User: What is the target, and where does the binder sit on it?

Expert: It is a GST N-terminal domain-containing protein from Pseudomonadota, possibly just one domain of it. The binder, an antibody Fv, sits against a mostly helical surface with adjoining loop residues.

User: Here is the target: MATELGHKLTLEPIAASPVAPEPHPDLLAVNPLGKVPALQLPSGRVLYGSQVICRYLGQGTPFYPDGDAHWDAVTREALADGLVDAALLARYENHLRPEALRWSDWAKGQMAKVNRALDAMEATRPDAARFDIGDVATGCALGYLDFRYPEIDWRGQYPHLQAFAGIIFARDSFRDTVPA

And the starting Fv: VH: EVQLQESGPSLVKPSQTLSLTCSVTGDSNEYNSSSWIRKFPGNKLEYMGYIRYNGVTQYHPSLKSRISITRDTSKNQYYLQLNSVTTEDTATYYCARNSLTYWGQGTSVTVSS VL: DIVLTQSPATLSVTPGDSVSLSCRASQSVFSYLHWYQQKSHESPRLLIKYANQLLSGIPSRFSGSGSGTDFTLSINSVETEDFGMYFCQQNFGGQWTFGGGTKLEIK

Modelled complex:
């Protein structure tokens, strides 16, 4: 979002883990949930939550259109964020939870959400030329799957998502922010 | 390991329907798609279509009026129907899984009177 | 339809030679181009997916390059087991197509 709008940000990396007993003190000072991301404004105000931060940076821009298009865009954002949340929960269950405590049916339920979300995204026939907040979030969700779930070949199963990703992953904002 | 095996008749008369079965073993990923491909005499490969885990299909446009791909998830089987065949449908038919990553051995089908 | 043109149609080489096989698309397929090997009386075998991603279990002498419309499969130091047919396949959009193939044969 910030790169697409030309915003300059100062990044301060902070480690966060769902299994750590205490989050980093600096993170707790700005976000009571102890989660990233958080944005500190020049006024000293702190925004937290990726959706809140994106709306602050993108309000009044085409990323947040008016009317029915607005509700379509933020609903697609919610779908993409929900996909990532489910994928994260499945990953935490399968990699962070002690093996004796894992609940396979619950992890399967999270992956069912991931696959239903992919079906729904494909059915919307995403349009890379539109590129609103819903499209940004969709691209980020697909990038997350590339990073943590390379065994999911969504490009081979979803031709509209495949075409969409081919265009948006070439954008500087996406190319320059690929996780390592 | 994922294994696929095609089965069905090796000879079909013109104007009849070709019906083939693909049996899949060893694939624990229920979300993989299944595809049908054929190879004509002369080494030309043609992608025919796929079916996703939820039953959504996509067919090659030249076959859309004649083709049906279906599944029985309880048997882990996938089916090809090709209606109104002609001698030009003579080919080796393959099923594949996970975007053509895993292939069956193929079954040779001749369309002849 | 997106037409894939493979060249040459036949390539005769001696084991130990290095070769390159060409696949040209009639329009951009981005990086959605894959390479298969098919030996006589066998099923096609996926070698490289998405232009340059070598599949697990495929010898490192195989590599892929290219994007858009021009793609290359390279075999460094061909071995006797490498002779056979090589196909490119694109899966951009919903209409997947194959190239006509290149036969790699012993000289």

How should I read your answers?

Expert: All structures and binding effects here are computed, not measured. Numbering runs sequentially along each chain, not by an antibody scheme. Binder residues are marked heavy or light, and unmarked ones belong to the target, whose site spans roughly K108 to E122 and P150 to I167. Each variant is compared with the parent, the best design so far.

User: Heavy N32, in CDR-H1, only grazes Q157. Is heavy N32S harmful or helpful?

Expert: Neither, by the prediction. Serine grazes Q157 too, so exchanging small polar residues at this marginal contact seems to matter little. The parent stays.

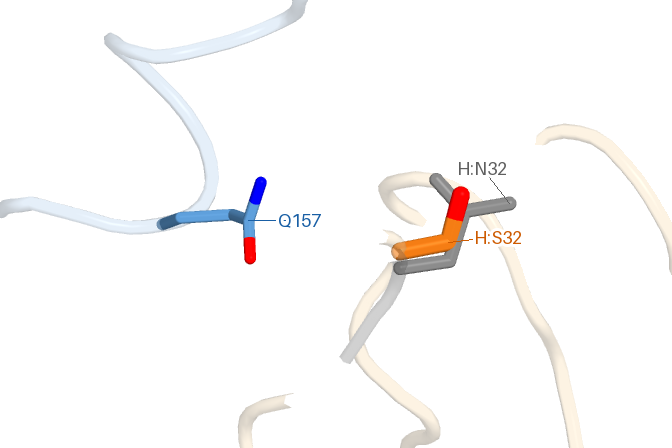
Heavy N32S beside Q157, with the old side chain gray, the new one orange and target residues blue. Each close-up shows one of several predicted models, with close polar atoms joined by dashes; only those that persist from model to model count as bonds in the text.

User: Heavy Q58 in CDR-H2 brushes P159. Light Y50 in CDR-L2 rests against R155 and hydrogen-bonds to D153 and the G156 backbone. Light G93 in CDR-L3 bonds through its backbone to Q162. Does heavy Q58L + light Y50L + light G93L weaken or strengthen the association?

Expert: It strengthens it in the model, and this becomes the parent. Heavy L58 settles against P159, light L50 keeps R155 but gives up the hydrogen bonds, and light L93 keeps its bond while reaching A163. Added nonpolar contact may outweigh the lost bonds, though no single swap can be credited.

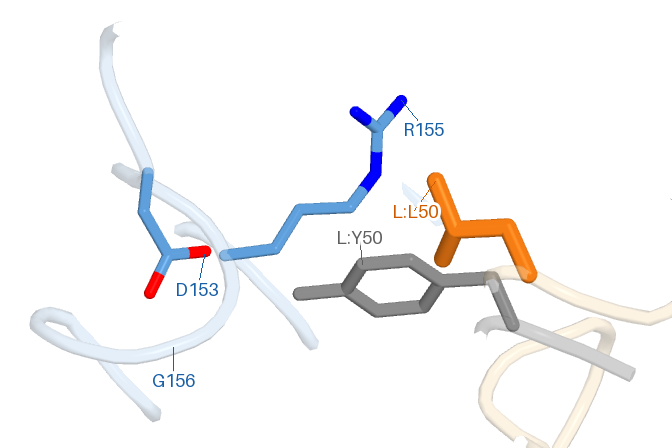
Light Y50L with D153, R155 and G156.

User: Heavy Y31 in CDR-H1 lies against N115 and has a backbone hydrogen bond with Q157. Does heavy Y31S retain, exceed or fall short of the parent's binding?

Expert: It is predicted to fall far short. Serine holds no lasting contact, and light F30 loses G166 while light F92 loses A163. A salt bridge from heavy R52 to D119 and a bond from heavy Y53 to the N115 backbone do not compensate. The large ring probably helps seat the whole Fv.

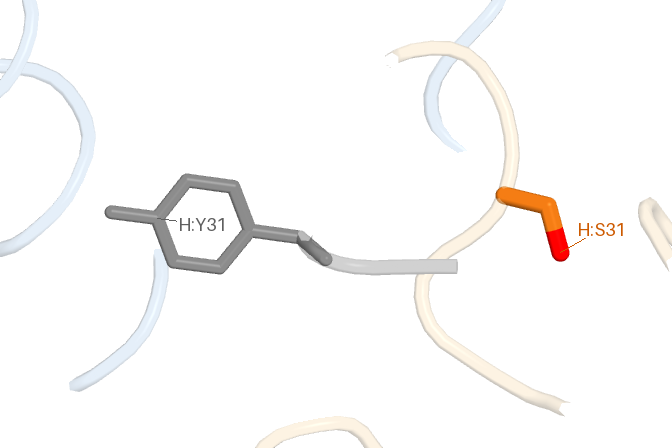
Heavy Y31S, with the old binder laid onto the new pose and no target residue close enough to draw.

User: Heavy S99 in CDR-H3 hydrogen-bonds to D153, and light L50 leans on R155. Does heavy S99T + light L50F outperform the parent?

Expert: No, it is expected to underperform. Threonine keeps the bond and presses against D153 and G156, and phenylalanine still meets R155. But light F30 and light Y32 lose their links to G166, and light N91 loses a bond to Q162. Extra bulk from either swap may nudge the light chain out of place.

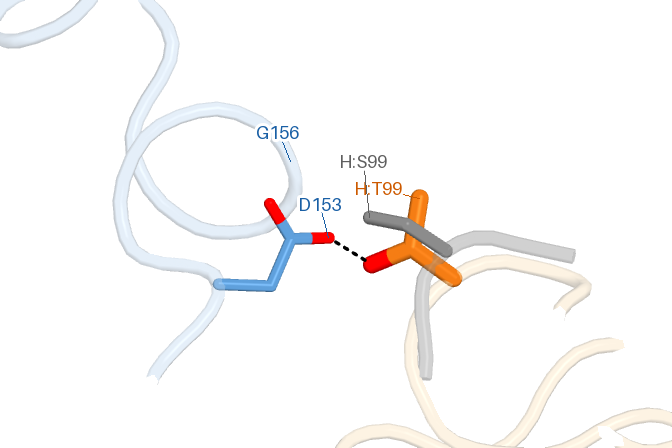
Heavy S99T with D153 and G156.

User: Heavy S28 in CDR-H1 has no regular target contact, while light L93 touches A163 and bonds to Q162. Would heavy S28P + light L93G tighten or loosen the grip?

Expert: Neither, the prediction suggests, so the parent stays. Proline makes no contact either, and glycine loses A163 but keeps the Q162 bond, which needs only backbone. The leucine side chain looks dispensable, unless the proline masks its loss.

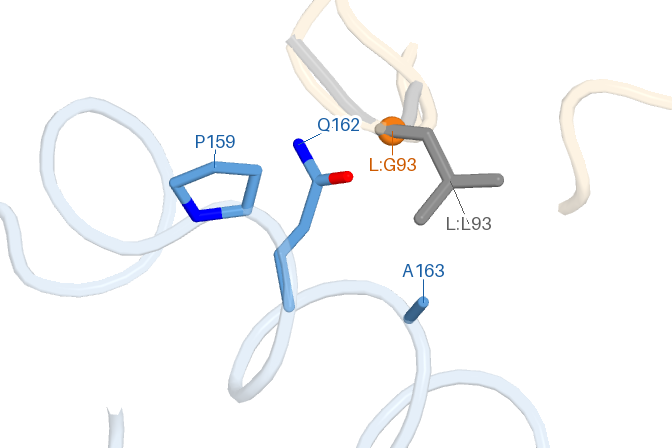
Light L93G with P159, Q162 and A163.

User: Heavy Y31 meets N115 and Q157, light K49 in the framework skims P150, and light L50 touches R155. What does heavy Y31F + light K49R + light L50G do to binding?

Expert: Decline, as modelled. Phenylalanine lies against M111, A112 and N115 without the Q157 bond, arginine only skims P150 and D153, and glycine leaves R155 uncovered. Salt bridges form from heavy E30 to K108 and heavy R52 to D119, yet light-chain contacts with G166 and A163 disappear. The lost hydroxyl or the lost leucine could be responsible, but no swap is isolated.

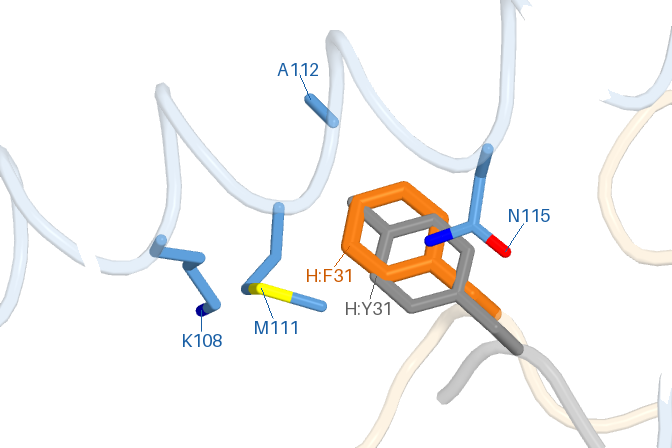
Heavy Y31F with K108, M111, A112 and N115.

User: Light L33 in CDR-L1 makes no sustained contact with the target. Is light L33V harmful or helpful?

Expert: Helpful, according to the prediction, and it is carried forward. Valine makes no contact either, so the contacts do not explain the gain. This position usually faces the domain's core, where a smaller residue might adjust how the loop sits.

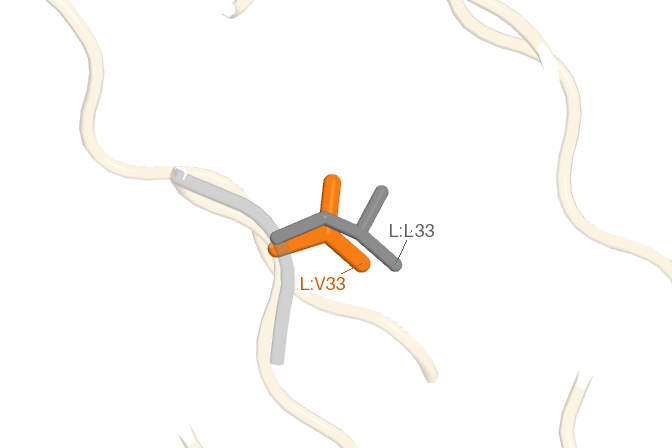
Light L33V, with no target residue near enough to draw.

User: Light F30, also in CDR-L1, covers G166 and I167. Does light F30Y weaken or strengthen the association?

Expert: It weakens the computed association. Tyrosine covers the same residues, and light Y32 even gains contact with G166. The added hydroxyl finds no bonding partner on the target, so it may be costly to bring against this nonpolar patch.

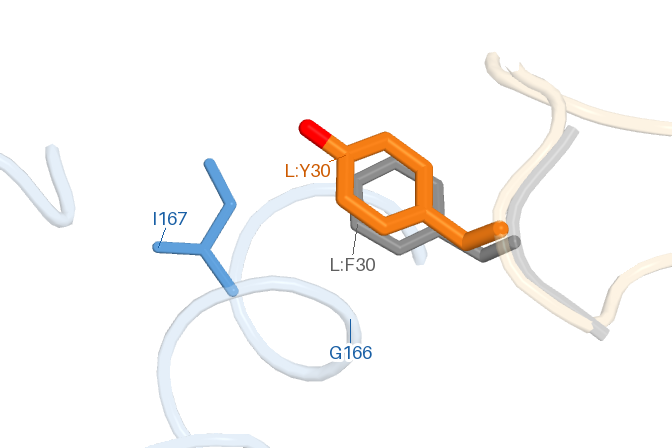
Light F30Y with G166 and I167.

User: Light F30 sits over G166 and I167. In CDR-L3, light G94 brushes P159 and light W96 rests against G156. Does light F30V + light G94Y + light W96L retain, exceed or fall short of the parent's binding?

Expert: It falls far short in the prediction. The Fv cannot be placed reliably, so there are no new contacts to describe. Removing aromatic rings while replacing a flexible glycine plausibly spoils the fit, but the blame cannot be divided.

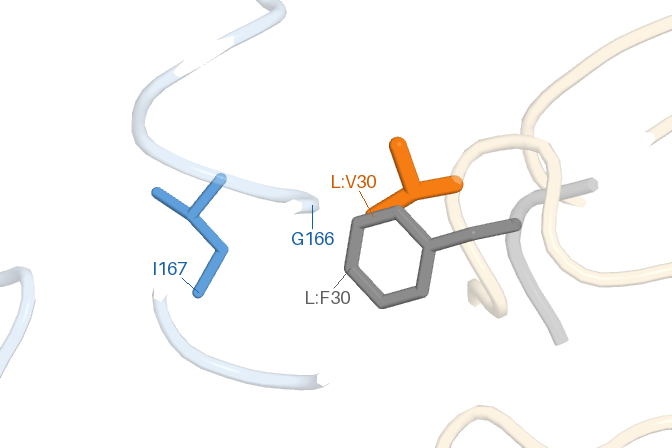
Light F30V with G166 and I167.

User: Heavy Y31 engages N115 and Q157. Light Y32 in CDR-L1 lies along R155 and Q162 and hydrogen-bonds to the backbone of Q162 and G166. Does heavy Y31L + light Y32L outperform the parent?

Expert: No, its predicted binding is far poorer. Heavy L31 keeps N115 and the Q157 bond and adds I152, but light L32 retains only its contact with the side of Q162. Light F30 comes away from G166 and I167, and light N91 loses a Q162 bond. Leucine offers neither a flat ring nor a hydroxyl, which may matter at either position.

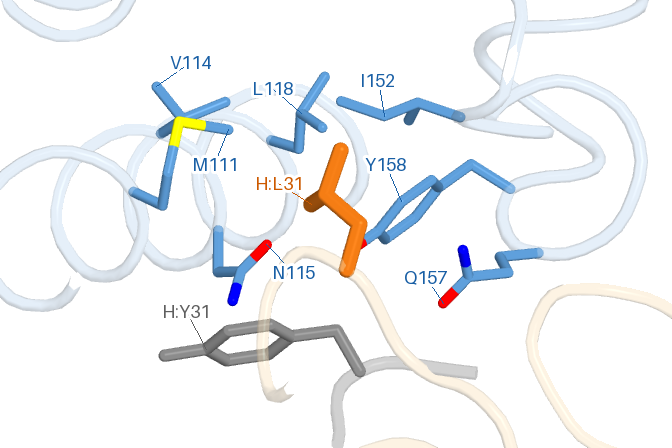
Heavy Y31L with M111, V114, N115, L118, I152, Q157 and Y158.

User: Heavy Y53 in CDR-H2 lies against N115 and D119 and hydrogen-bonds to D119, while light L50 meets R155. Would heavy Y53H + light L50Y tighten or loosen the grip?

Expert: Loosen it, going by the model. Histidine keeps the D119 bond but loses the snug contact with that helix. Light Y50 bonds to D153 again, while heavy Y31 loses Q157, light F30 loses I167 and light F92 loses A163. Hydrogen bonds alone apparently do not replace close fit.

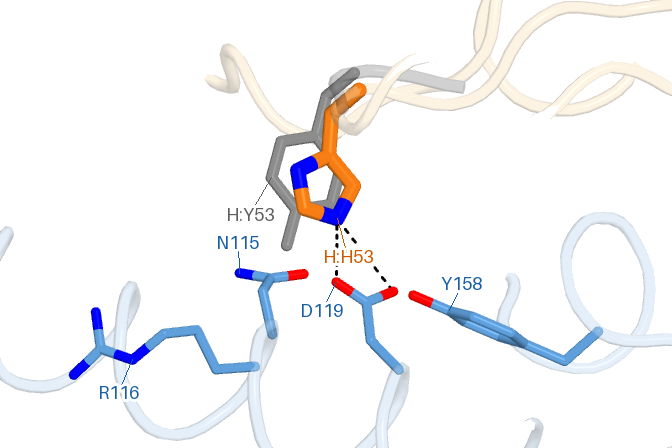
Heavy Y53H with N115, R116, D119 and Y158.

User: Heavy S99 bonds to D153, and light Y32 to the backbone of Q162 and G166. What follows from heavy S99Y + light Y32F?

Expert: Decline, in predicted binding. Heavy Y99 lies against D153 and G156, with a backbone bond to D153. Light F32 touches R155, Q162 and G166 but has no hydroxyl to bond with, and heavy Y31 loses its Q157 bond. The missing hydroxyl, crowding near D153, or both could be the cause.

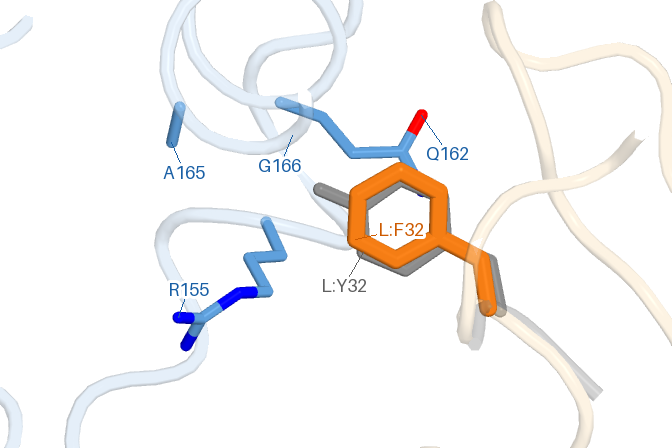
Light Y32F with R155, Q162, A165 and G166.

User: Light F30 covers G166 and I167, and light L50 touches R155. Is light F30Y + light L50Y harmful or helpful?

Expert: Harmful, the model indicates. Light Y50 regains its bonds to D153 and the G156 backbone, but light Y30 now hardly reaches its patch, and heavy Y31 trades Q157 for A112. Light F30Y is already unfavorable alone, so the restored bonds appear insufficient to rescue it.

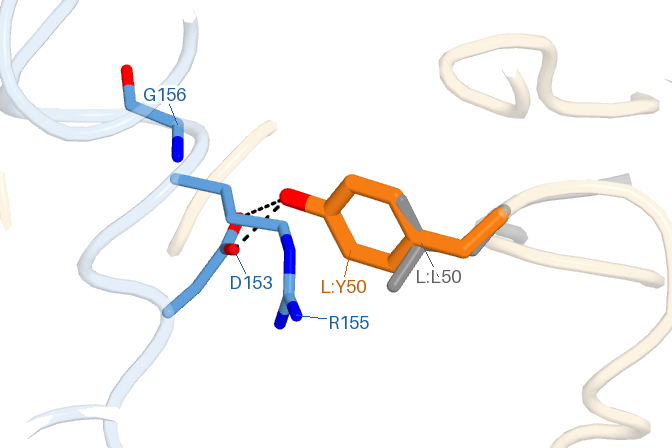
Light L50Y with D153, R155 and G156.

User: Heavy L100 and heavy T101, in CDR-H3, have no persistent target contacts. Does heavy L100G + heavy T101K weaken or strengthen the association?

Expert: It strengthens the predicted association and becomes the parent. Neither new residue contacts the target, and light W96 loses G156, so the contacts offer no explanation. A change in the loop's shape or flexibility is one possibility.

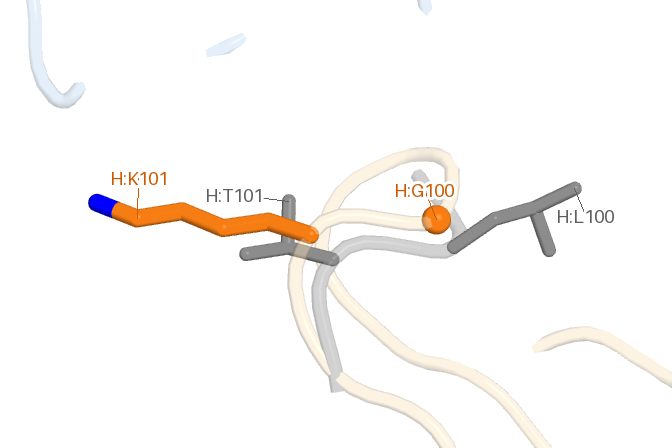
Heavy L100G + heavy T101K, with no target residue close enough to draw.

User: Which design is best overall?

Expert: That one, which carries heavy Q58L + L100G + T101K and light L33V + Y50L + G93L. Its predicted binding is far better than the start's, and its interface is confidently modelled.

Its sequence is: VH: EVQLQESGPSLVKPSQTLSLTCSVTGDSNEYNSSSWIRKFPGNKLEYMGYIRYNGVTLYHPSLKSRISITRDTSKNQYYLQLNSVTTEDTATYYCARNSGKYWGQGTSVTVSS VL: DIVLTQSPATLSVTPGDSVSLSCRASQSVFSYVHWYQQKSHESPRLLIKLANQLLSGIPSRFSGSGSGTDFTLSINSVETEDFGMYFCQQNFLGQWTFGGGTKLEIK

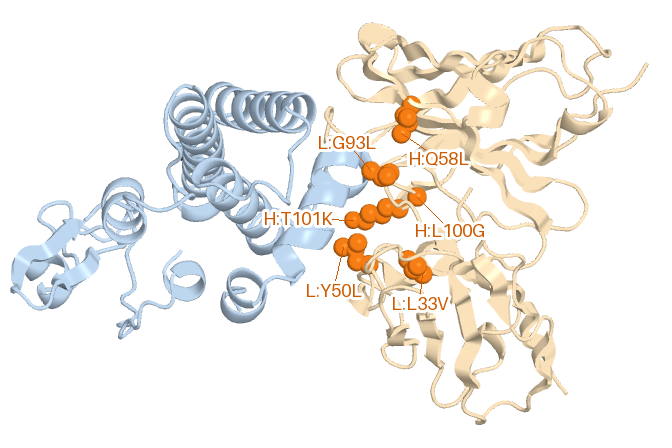
The whole final complex, with the target pale blue, the binder pale orange and side chains that differ from the start as orange spheres.

User: What does this target want from a binder?

Expert: The predictions favor aromatic rings against its helices: tyrosine at heavy 31 by N115, and phenylalanine at light 30 over G166 and I167. Single swaps support both. With less certainty, they favor tyrosine at light 32, bonding to the Q162 and G166 backbone, tyrosine at heavy 53 against D119, a small serine at heavy 99 bonding to D153, and leucine at light 50 against R155.

Heavy Y50 and heavy R52 hold the Q157 backbone, heavy N54 bonds to D119, and light N91 and light F92 meet Q162 and A163, though none of these is varied. Away from direct contact, the predictions favor light V33 and the pair heavy G100 + K101.

They argue against shrinking the contact rings, adding a hydroxyl at light 30, or adding bulk near D153. Extra salt bridges and hydrogen bonds do not appear to repay a loss of fit elsewhere.